Minibinder mutations against a WXG100 family type VII secretion target

The chemical problem at this site was to cover a mixed surface. Across its helices and loops, greasy and aromatic side chains lay among polar groups, which are costly to take out of water unless a new partner is supplied. The protein was a WXG100 family type VII secretion target from a Chloroflexota bacterium, possibly a single domain of it. All structures and effects described here were computed, and none was confirmed by experiment.

Target sequence: MATSVPTAVATPGPTRAVSVAVAARSPTPTVALVGDYATLLQPRLETLQQGLRRLEQQLSVLQTAPLRMAEDDWRTQFRNTLDDLSTMSADLRSLGTRVGAQLPLNAEVLKLTNDVDFVADEYRMALDYDPDSSHFIRAGRAEKTTADELASVVADVRRNLRVTPTPHA

Starting binder: SDPYLDEYEAKVVSIKRSSDSAETKVDRVNALTEKFSEEQAGEPGGADRISKAQAAAYAARPVIKQNALDQ

Here is the predicted structure of the unmutated complex.
């Protein structure tokens, strides 16, 4: 169901076959319909949710086995989770550059990505650079906020998907 | 597999499961870690055990301390 109508319309800028991702810094969005944006978001938000659940599971291990914090294998898996979260955040942010900046859903996603980045960065600092600081506390607090934001964004995405997309006039 | 670290860890977990306030749990873990460090200082492999205990105490500290507010 590829519906891209004739590029033959040829608005001057969107000889779109070109590196549009780089040109996504241009003012013309390539994802115009909020329903199309929501469709692209859904699998990414599911992946992010799974990443945050994995993070929580890894941290919960420290409640009963705190010496895991010193184990190379646990630390590597934890670091990989943080790197995955940062990658997921960057992917969501990149998708957002293809959407009109004023869409409320885009603004919600961008805020979510900033908080995901903060969580990952604070845990990374605690793990590798300053293990005796309050980074764990700040990251944990932000993690709860981030989970709430994700739930809100998911709800908004589902709302936009339930309305069968119709061509916007 | 290290009986000194296993015993230390069991004591940390016991503190975390106690009914003490978060502040008291942090103080008890810190005291336990200091005592463990004194006992291991100068022992073969002791520096490594001390380093591992310190990492565990840090991870337990954020959970035990639980900030009451998000401000």
């Amino acid at each position: 169901m590829a519906t891209s109508v004739p590029t033959a319309v040829a608005t001057p800028g969107p000889t779109r076959a070109v590196s549009v991702a780089v040109a996504a810094r241009s003012p013309t969005p390539t994802v115009a319909l909020v329903g199309d944006y929501a469709t692209l978001l859904q699998p990414r938000l599911e992946t992010l949710q799974q990443g945050l659940r994995r993070l929580e599971q890894q941290l919960s291990v420290l409640q009963t086995a705190p010496l895991r914090m010193a184990e190379d294998d646990w630390r590597t898996q934890f670091r990989n989770t943080l790197d995955d979260l940062s990658t997921m955040s960057a992917d969501l942010r990149s998708l957002g550059t293809r959407v009109g900046a004023q869409l409320p859903l885009n603004a919600e996603v961008l805020k979510l990505t900033n908080d995901v980045d903060f969580v990952a960065d604070e845990y990374r600092m605690a793990l590798d650079y300053d293990p005796d600081s309050s980074h764990f506390i700040r990251a944990g607090r932000a993690e709860k906020t981030t989970a709430d934001e994700l739930a809100s964004v998911v709800a908004d995405v589902r709302r936009n998907l339930r309305v069968t997309p119709t061509p916007h006039a | 597999s290290d009986p000194y670290l296993d015993e230390y860890e069991a004591k940390v977990v016991s503190i975390k499961r106690s009914s003490d306030s978060a502040e008291t749990k942090v103080d008890r873990v810190n005291a336990l870690t200091e005592k463990f460090s004194e006992e291991q200082a100068g022992e073969p492999g002791g520096a490594d055990r001390i380093s591992k205990a310190q990492a565990a105490a840090y991870a337990a500290r954020p959970v035990i301390k639980q900030n009451a507010l998000d401000q």

The 71-residue binder presented two helices. Helix 1 lay along target residues Leu62 to Leu67, while helix 3 ran from target Ala70 past Phe136 to Arg141. Each mutant was made from, and compared with, the best binder up to that point, called the parent sequence.

The first mutant changed alanine 56 to arginine in helix 3, and the predicted effect was strongly negative. Ala56 had rested against target Pro66 and Leu67, and the mutant could not be placed reliably on the target. A long, charged side chain probably had no room in that close, nonpolar contact.

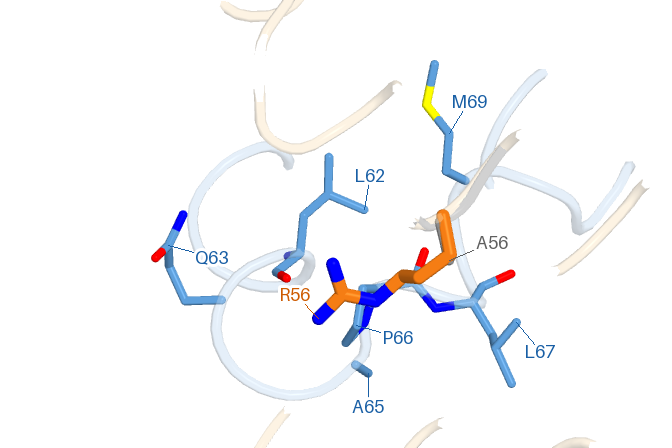
Alanine 56 to arginine is overlaid on the parent pose near target Pro66 and Leu67, with the old side chain gray, the new one orange and target residues blue. These views use one predicted model apiece and draw its polar contacts as dashes; some don't hold up in repeat predictions, and the text doesn't count them.

Changing glutamate 9 to phenylalanine, valine 13 to tyrosine, lysine 16 to arginine and leucine 69 to glutamate gave a much poorer predicted binder. No dependable complex emerged. In the parent sequence, Glu9 had lain along target Ala65, Pro66 and Leu67, hydrogen bonding to the Leu67 backbone, and Val13 had touched target Thr64. Phenylalanine could not supply that bond, although any of the four mutations might have contributed.

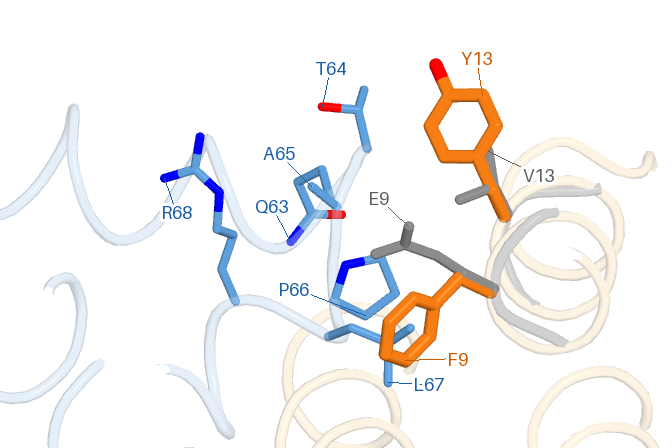
Glutamate 9 to phenylalanine and valine 13 to tyrosine are overlaid on the parent pose beside target Thr64 to Leu67.

The next mutant combined leucine 5 to alanine, glutamate 9 to aspartate, arginine 17 to glutamine and aspartate 70 to glutamate. Its predicted effect was also sharply negative, and its placement was uncertain. Binder Leu5 and Glu9 had both contacted target Leu67, so shortening them may have left that residue uncovered and its backbone out of reach.

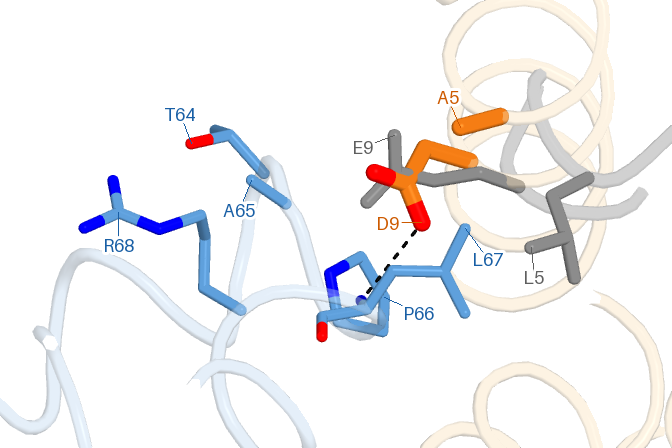
Glutamate 9 to aspartate and leucine 5 to alanine are shown with target Ala65, Pro66 and Leu67.

With tyrosine 58 to histidine and aspartate 70 to glutamine, the predicted effect was about neutral, and the parent sequence was kept. Tyr58 had leaned on target Met69, Ser133 and Phe136, whereas histidine hydrogen bonded to the backbone of target Ala126 and Asp130. Binder Gln70 met target Lys144. The new polar contacts may have offset the lost packing.

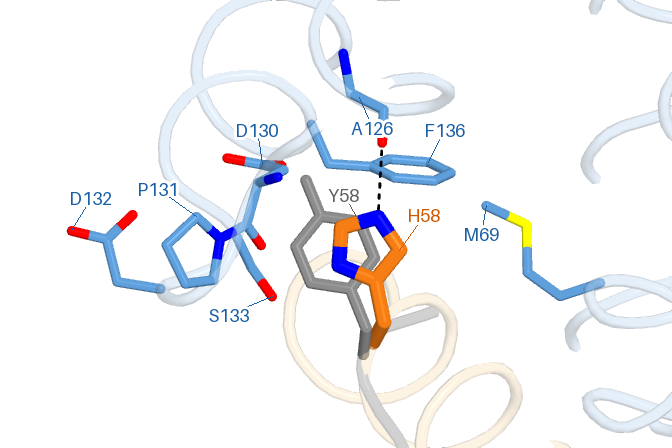
Tyrosine 58 to histidine is shown among target Met69, Ala126, Asp130, Ser133 and Phe136.

Leucine 5 to glutamate together with glutamine 66 to methionine made a better predicted binder, which became the parent sequence. The binder shifted on the target, though its residue 5 still touched target Leu67. Gln66 had had no consistent partner, but methionine lay against target Glu56, Glu143 and Lys144. Its flexible, nonpolar chain plausibly suited the carbon stretches of those charged residues, although neither mutation was tested alone.

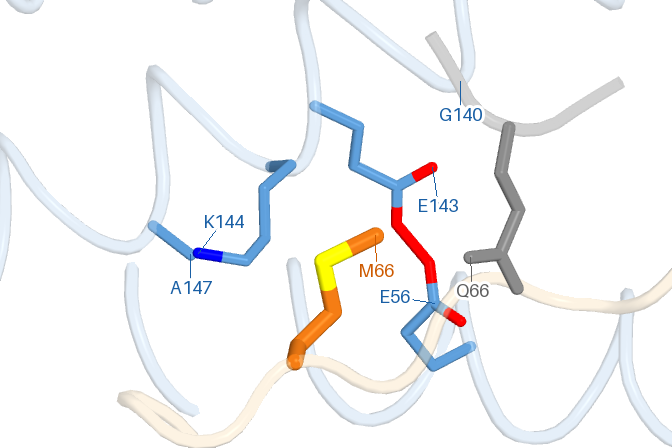
Glutamine 66 to methionine is shown near target Glu56, Glu143 and Lys144, with the old binder overlaid on the new pose.

For lysine 16 to tryptophan, in helix 1, the predicted effect was negative. Lysine had lain against target Gln63, while tryptophan only grazed target Leu62, Gln63 and Pro66. The rigid ring apparently could not settle where a flexible chain had fitted.

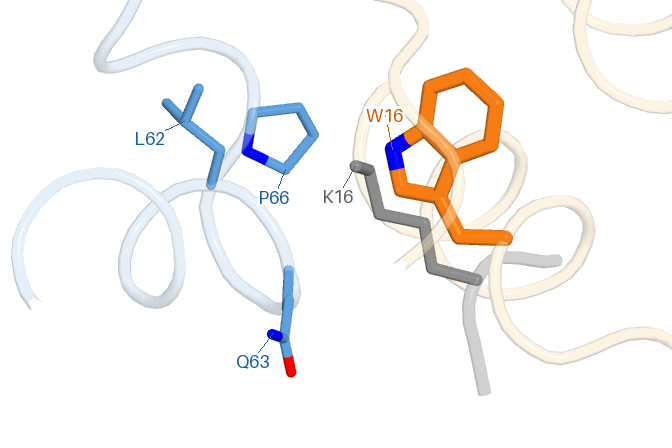
Lysine 16 to tryptophan is shown beside target Leu62, Gln63 and Pro66.

A mutant carrying glutamate 9 to histidine, valine 26 to alanine, valine 63 to threonine and lysine 65 to arginine was a far poorer predicted binder. It had no trustworthy bound structure. Of the binder residues replaced, only Glu9 had made substantial target contact, which made the loss of its hydrogen bond to target Leu67 a likely but unproven cause.

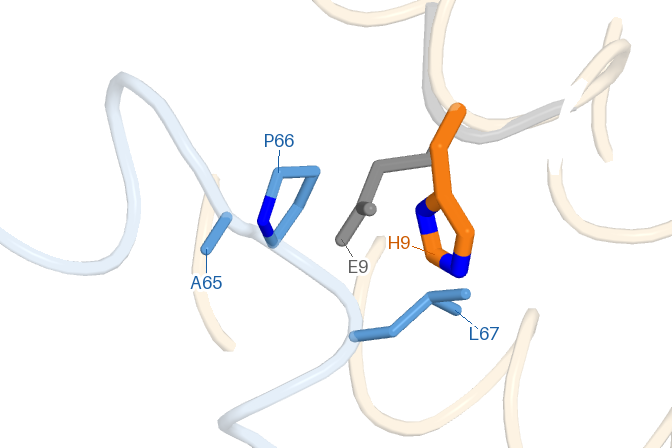
Glutamate 9 to histidine is overlaid on the parent pose at target Ala65, Pro66 and Leu67.

Glutamate 5 to leucine, lysine 16 to methionine, arginine 17 to glutamine and lysine 65 to tyrosine had a strongly positive predicted effect, and all four entered the parent sequence. The restored Leu5 lay on target Leu67, Met16 reached target Pro66 as well as Gln63, and Gln17 remained peripheral. Tyr65 covered target Ile137, where lysine had only brushed target Lys144. Binder Arg61 and Val63 also gained contact with target Ser133 and Leu62, respectively. Replacing charges with nonpolar surface beside greasy residues probably helped, but the credit could not be divided.

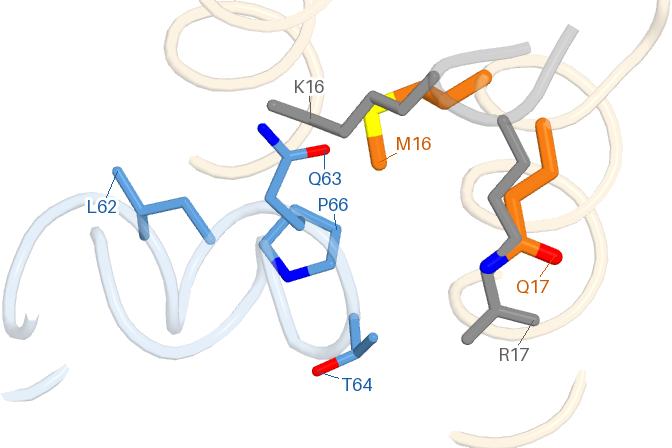
Lysine 16 to methionine and arginine 17 to glutamine are shown near target Gln63, Thr64 and Pro66.

Arginine 61 to asparagine, in helix 3, gave a much poorer predicted binder. Arginine had stretched along target Asp132 and Ser133, while asparagine only hydrogen bonded to Ser133. Binder Met16 also lost target Pro66, and binder Ala55 and Tyr58 lost target Tyr129. Arginine's long, broad-tipped chain beside this acidic loop may have steadied the wider interface.

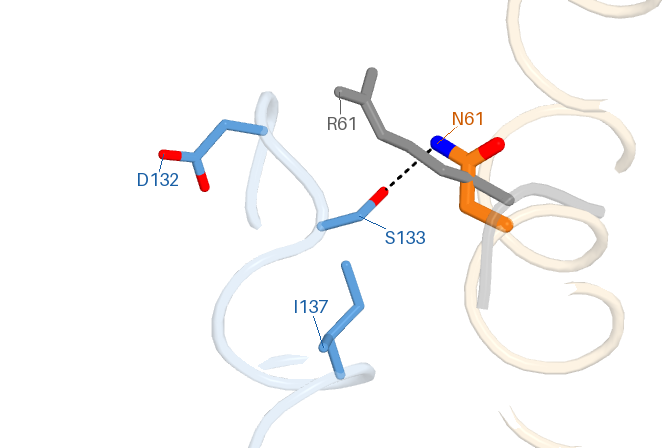
Arginine 61 to asparagine is shown next to target Asp132 and Ser133.

When lysine 52 to phenylalanine was paired with arginine 61 to lysine, the predicted effect was strongly negative. Binder residue 52 touched target Ala70 either way. Lys61 kept target Ser133 but exchanged Asp132 for Ile137. This suggested that positive charge alone could not stand in for arginine, though the phenylalanine might also have been responsible.

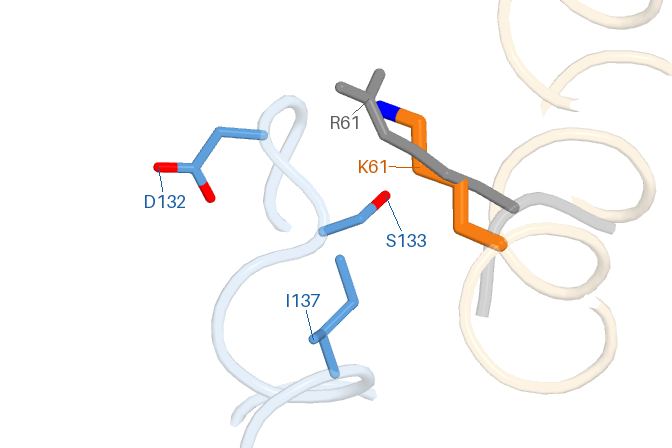
Arginine 61 to lysine is shown with target Asp132, Ser133 and Ile137.

Glutamate 9 to leucine, valine 13 to alanine, tyrosine 58 to isoleucine and proline 62 to valine together produced a far poorer predicted binder. Leu9 lacked the hydrogen bond to target Leu67, Ala13 lost target Thr64 and Pro66, and Val62 kept target Phe136 but not Ile137. Ile58 gave up the hydrogen bonds that tyrosine had by then formed with target Ala126 and Asp130. The binder moved, and new contacts, including a salt bridge from its Lys52 to target Asp72, evidently did not compensate.

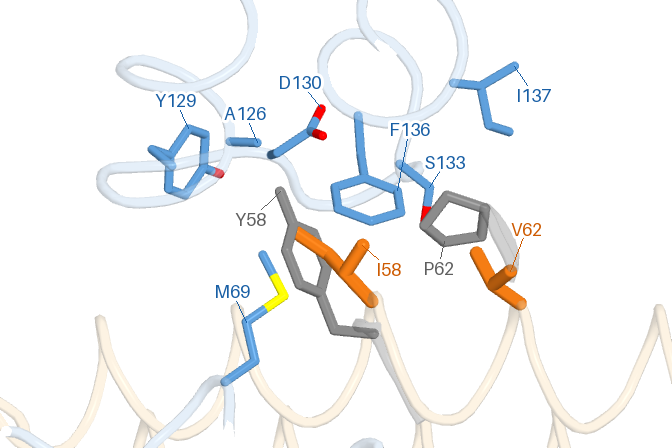
Tyrosine 58 to isoleucine and proline 62 to valine are shown near target Ala126, Asp130, Phe136 and Ile137.

Another mutant carried alanine 55 to glutamine, tyrosine 58 to phenylalanine, arginine 61 to asparagine and methionine 66 to glutamine. The predicted effect was large and negative. Gln55 lost target Met69 and Tyr129, and Gln66 touched target Gly140 instead of Lys144. Phe58, lacking the hydroxyl, only skimmed the target loop around Asp130. Since Asn61 had already been very costly alone, little could be concluded about the others.

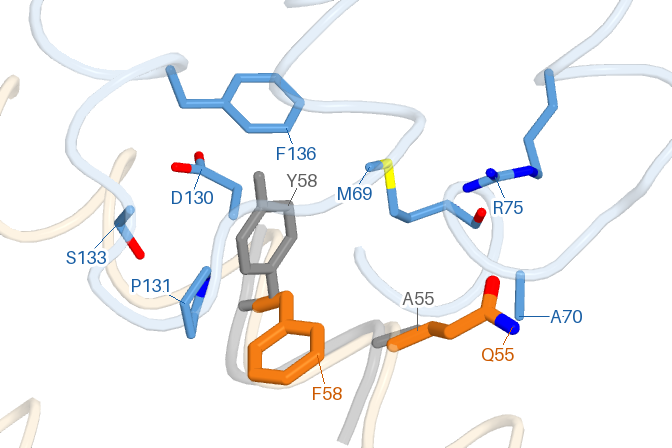
Tyrosine 58 to phenylalanine and alanine 55 to glutamine are shown with target Met69, Ala70, Asp130 and Ser133.

The pairing of alanine 56 to isoleucine with asparagine 67 to threonine was a much poorer predicted binder. Ile56 still met target Pro66 and Leu67, but binder Leu5, Lys52 and Ala55 lost contacts nearby, as though the branched side chain had propped the surfaces apart. Thr67 also dropped the hydrogen bond that asparagine had made to target Gln63, so either mutation could have mattered.

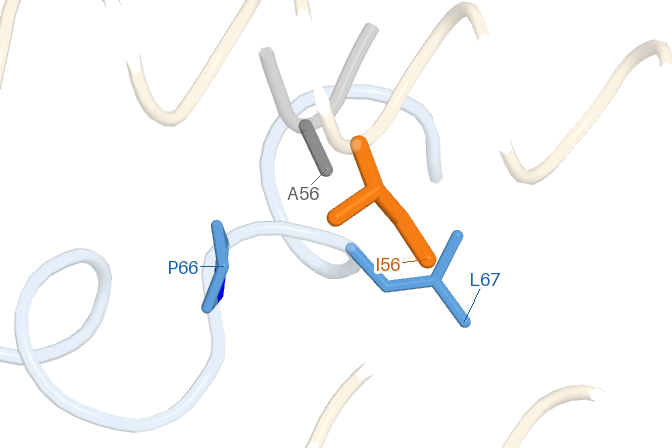
Alanine 56 to isoleucine is shown against target Pro66 and Leu67.

For glutamine 17 to aspartate, tyrosine 58 to phenylalanine, alanine 59 to glutamate and tyrosine 65 to phenylalanine, the predicted effect was heavily negative. The binding arrangement could not be determined. Ala59 had sat against target Leu62 and Met69, an unpromising place to bury a charge, and binder residue 58 had again lost its hydroxyl.

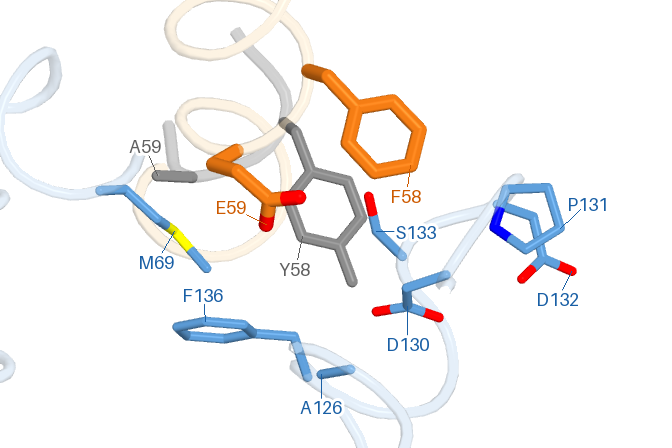
Tyrosine 58 to phenylalanine and alanine 59 to glutamate are shown near target Met69, Asp130 and Phe136.

Tyrosine 58 to arginine with methionine 66 to valine made a poorer predicted binder. Arg58 kept a backbone hydrogen bond to target Ser133 and touched Pro131, but left target Met69, Ala126, Asp130 and Phe136. Val66 retained target Lys144 and added Gly140, so the vacated tyrosine site seemed the likelier cause.

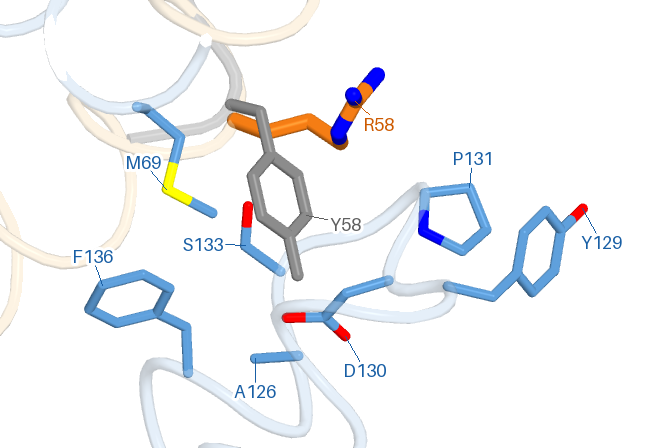
Tyrosine 58 to arginine is shown among target Met69, Asp130, Pro131, Ser133 and Phe136.

Alanine 59 to tryptophan had a strongly negative predicted effect. The ring kept target Met69 and reached Ala126, Leu127 and Phe136, but lost Leu62. Meanwhile binder Met16 came away from target Gln63 and Pro66, and binder Ala55 from target Met69. The bulk appeared to gain local contact at the expense of the overall fit.

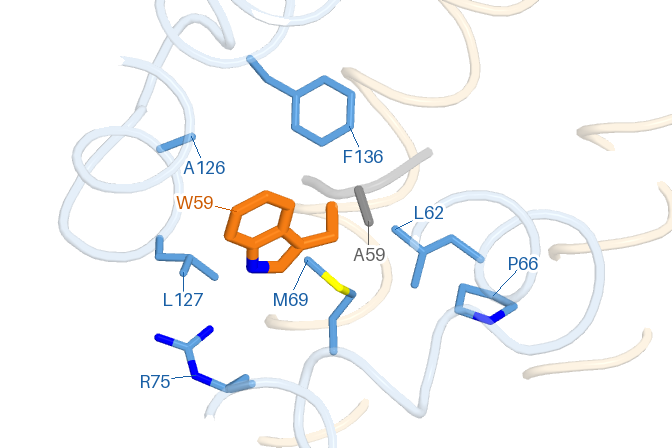
Alanine 59 to tryptophan is shown with target Leu62, Met69, Ala126, Leu127 and Phe136.

With alanine 55 to methionine, the mutant was a poorer predicted binder. Methionine kept target Met69 and Ala70 but not Tyr129. One helical turn away, binder Tyr58 lost its packing with target Ala126 and Phe136 and its hydrogen bond to the Asp130 backbone. The longer side chain probably disturbed the seating of that tyrosine.

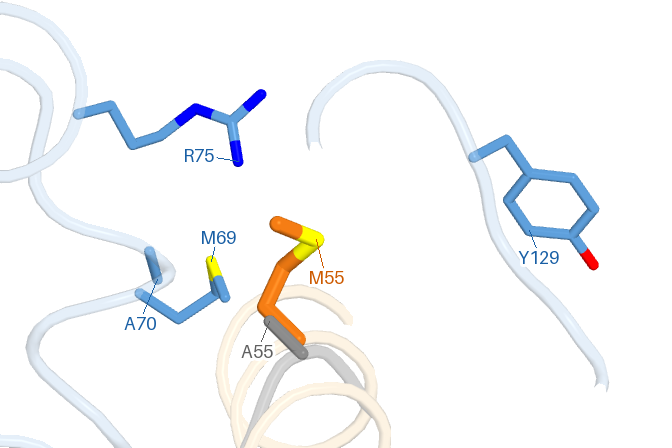
Alanine 55 to methionine is shown beside target Met69, Ala70 and Tyr129.

The predicted effect of proline 62 to tyrosine was positive, and this mutant became the parent sequence. Proline had touched target Phe136 and Ile137. Tyrosine kept both, extended to target Leu59 and Tyr123, and hydrogen bonded to Tyr123. A ring with a polar tip seemed well matched to this greasy recess with a hydroxyl in it, enough to outweigh lost contacts with target Gln63 and Tyr129. Removing a proline may also have favored the helix.

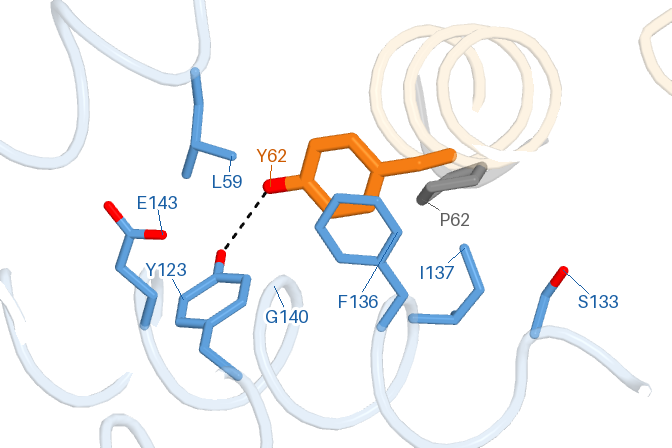
Proline 62 to tyrosine is shown among target Leu59, Tyr123, Phe136 and Ile137.

Aspartate 6 to glutamate, tyrosine 58 to isoleucine, tyrosine 62 to histidine and asparagine 67 to histidine gave a poorer predicted binder. His62 kept the hydrogen bond to target Tyr123 but lost Ile137. Ile58 lost target Met69 and Ala126 and made no hydrogen bonds, His67 left target Gln63, and binder residue 6 stayed clear of the target. These losses plausibly added up.

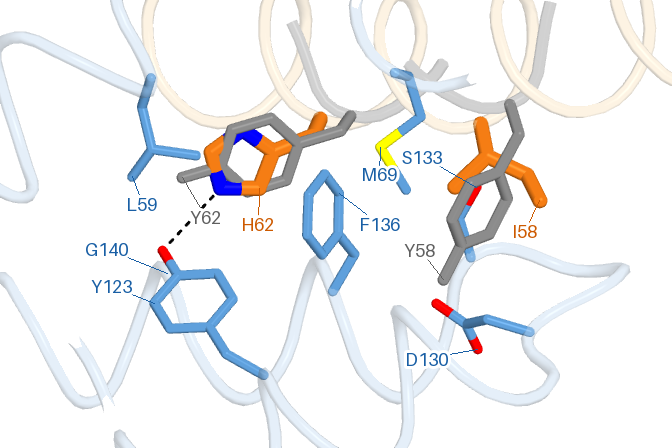
Tyrosine 58 to isoleucine and tyrosine 62 to histidine are shown with target Met69, Tyr123, Asp130 and Phe136.

The best design overall was the proline 62 to tyrosine mutant, a far better predicted binder than the start, with a confidently modelled interface. It also carried Met16, Gln17, Tyr65 and Met66, while position 5 had returned to leucine.

Final binder: SDPYLDEYEAKVVSIMQSSDSAETKVDRVNALTEKFSEEQAGEPGGADRISKAQAAAYAARYVIYMNALDQ

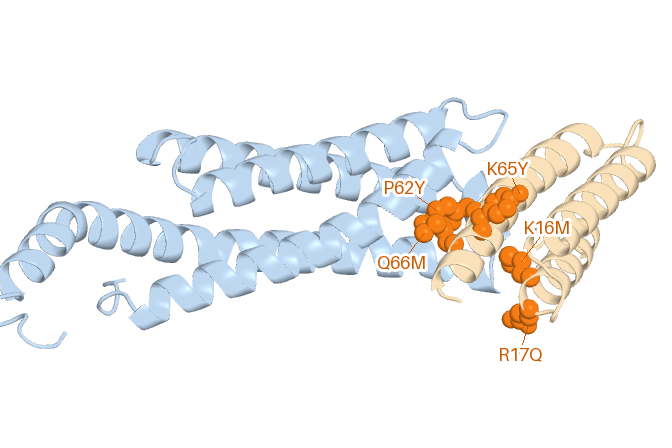
The final complex is shown with the target pale blue, the binder pale orange and side chains that differ from the start as orange spheres.

The predictions favored a helix 3 that was small where it lay closest to the target and aromatic where there was room. Binder positions 55, 56 and 59 did best as alanine, against target Leu62, Pro66, Leu67, Met69 and Ala70. Tyrosine suited binder position 62, reaching target Tyr123, and position 58, where it combined packing with hydrogen bonds to target Ala126 and Asp130. Histidine at 58 was tolerated in an early pair of mutations. Arginine was preferred at binder position 61, beside target Ser133.

In helix 1, the predictions favored Glu9 for its hydrogen bond to the target Leu67 backbone, although it was only ever replaced alongside other mutations. Support for the binder's Leu5, Met16, Tyr65, Met66 and Asn67, which met target Leu67, Pro66, Ile137, Lys144 and Gln63 respectively, likewise came from combinations. The changes to avoid, on these predictions, were bulk or charge at the three alanines, tryptophan at 16, a shorter residue at 61, and loss of the hydrogen bonding side chains at 9 and 58.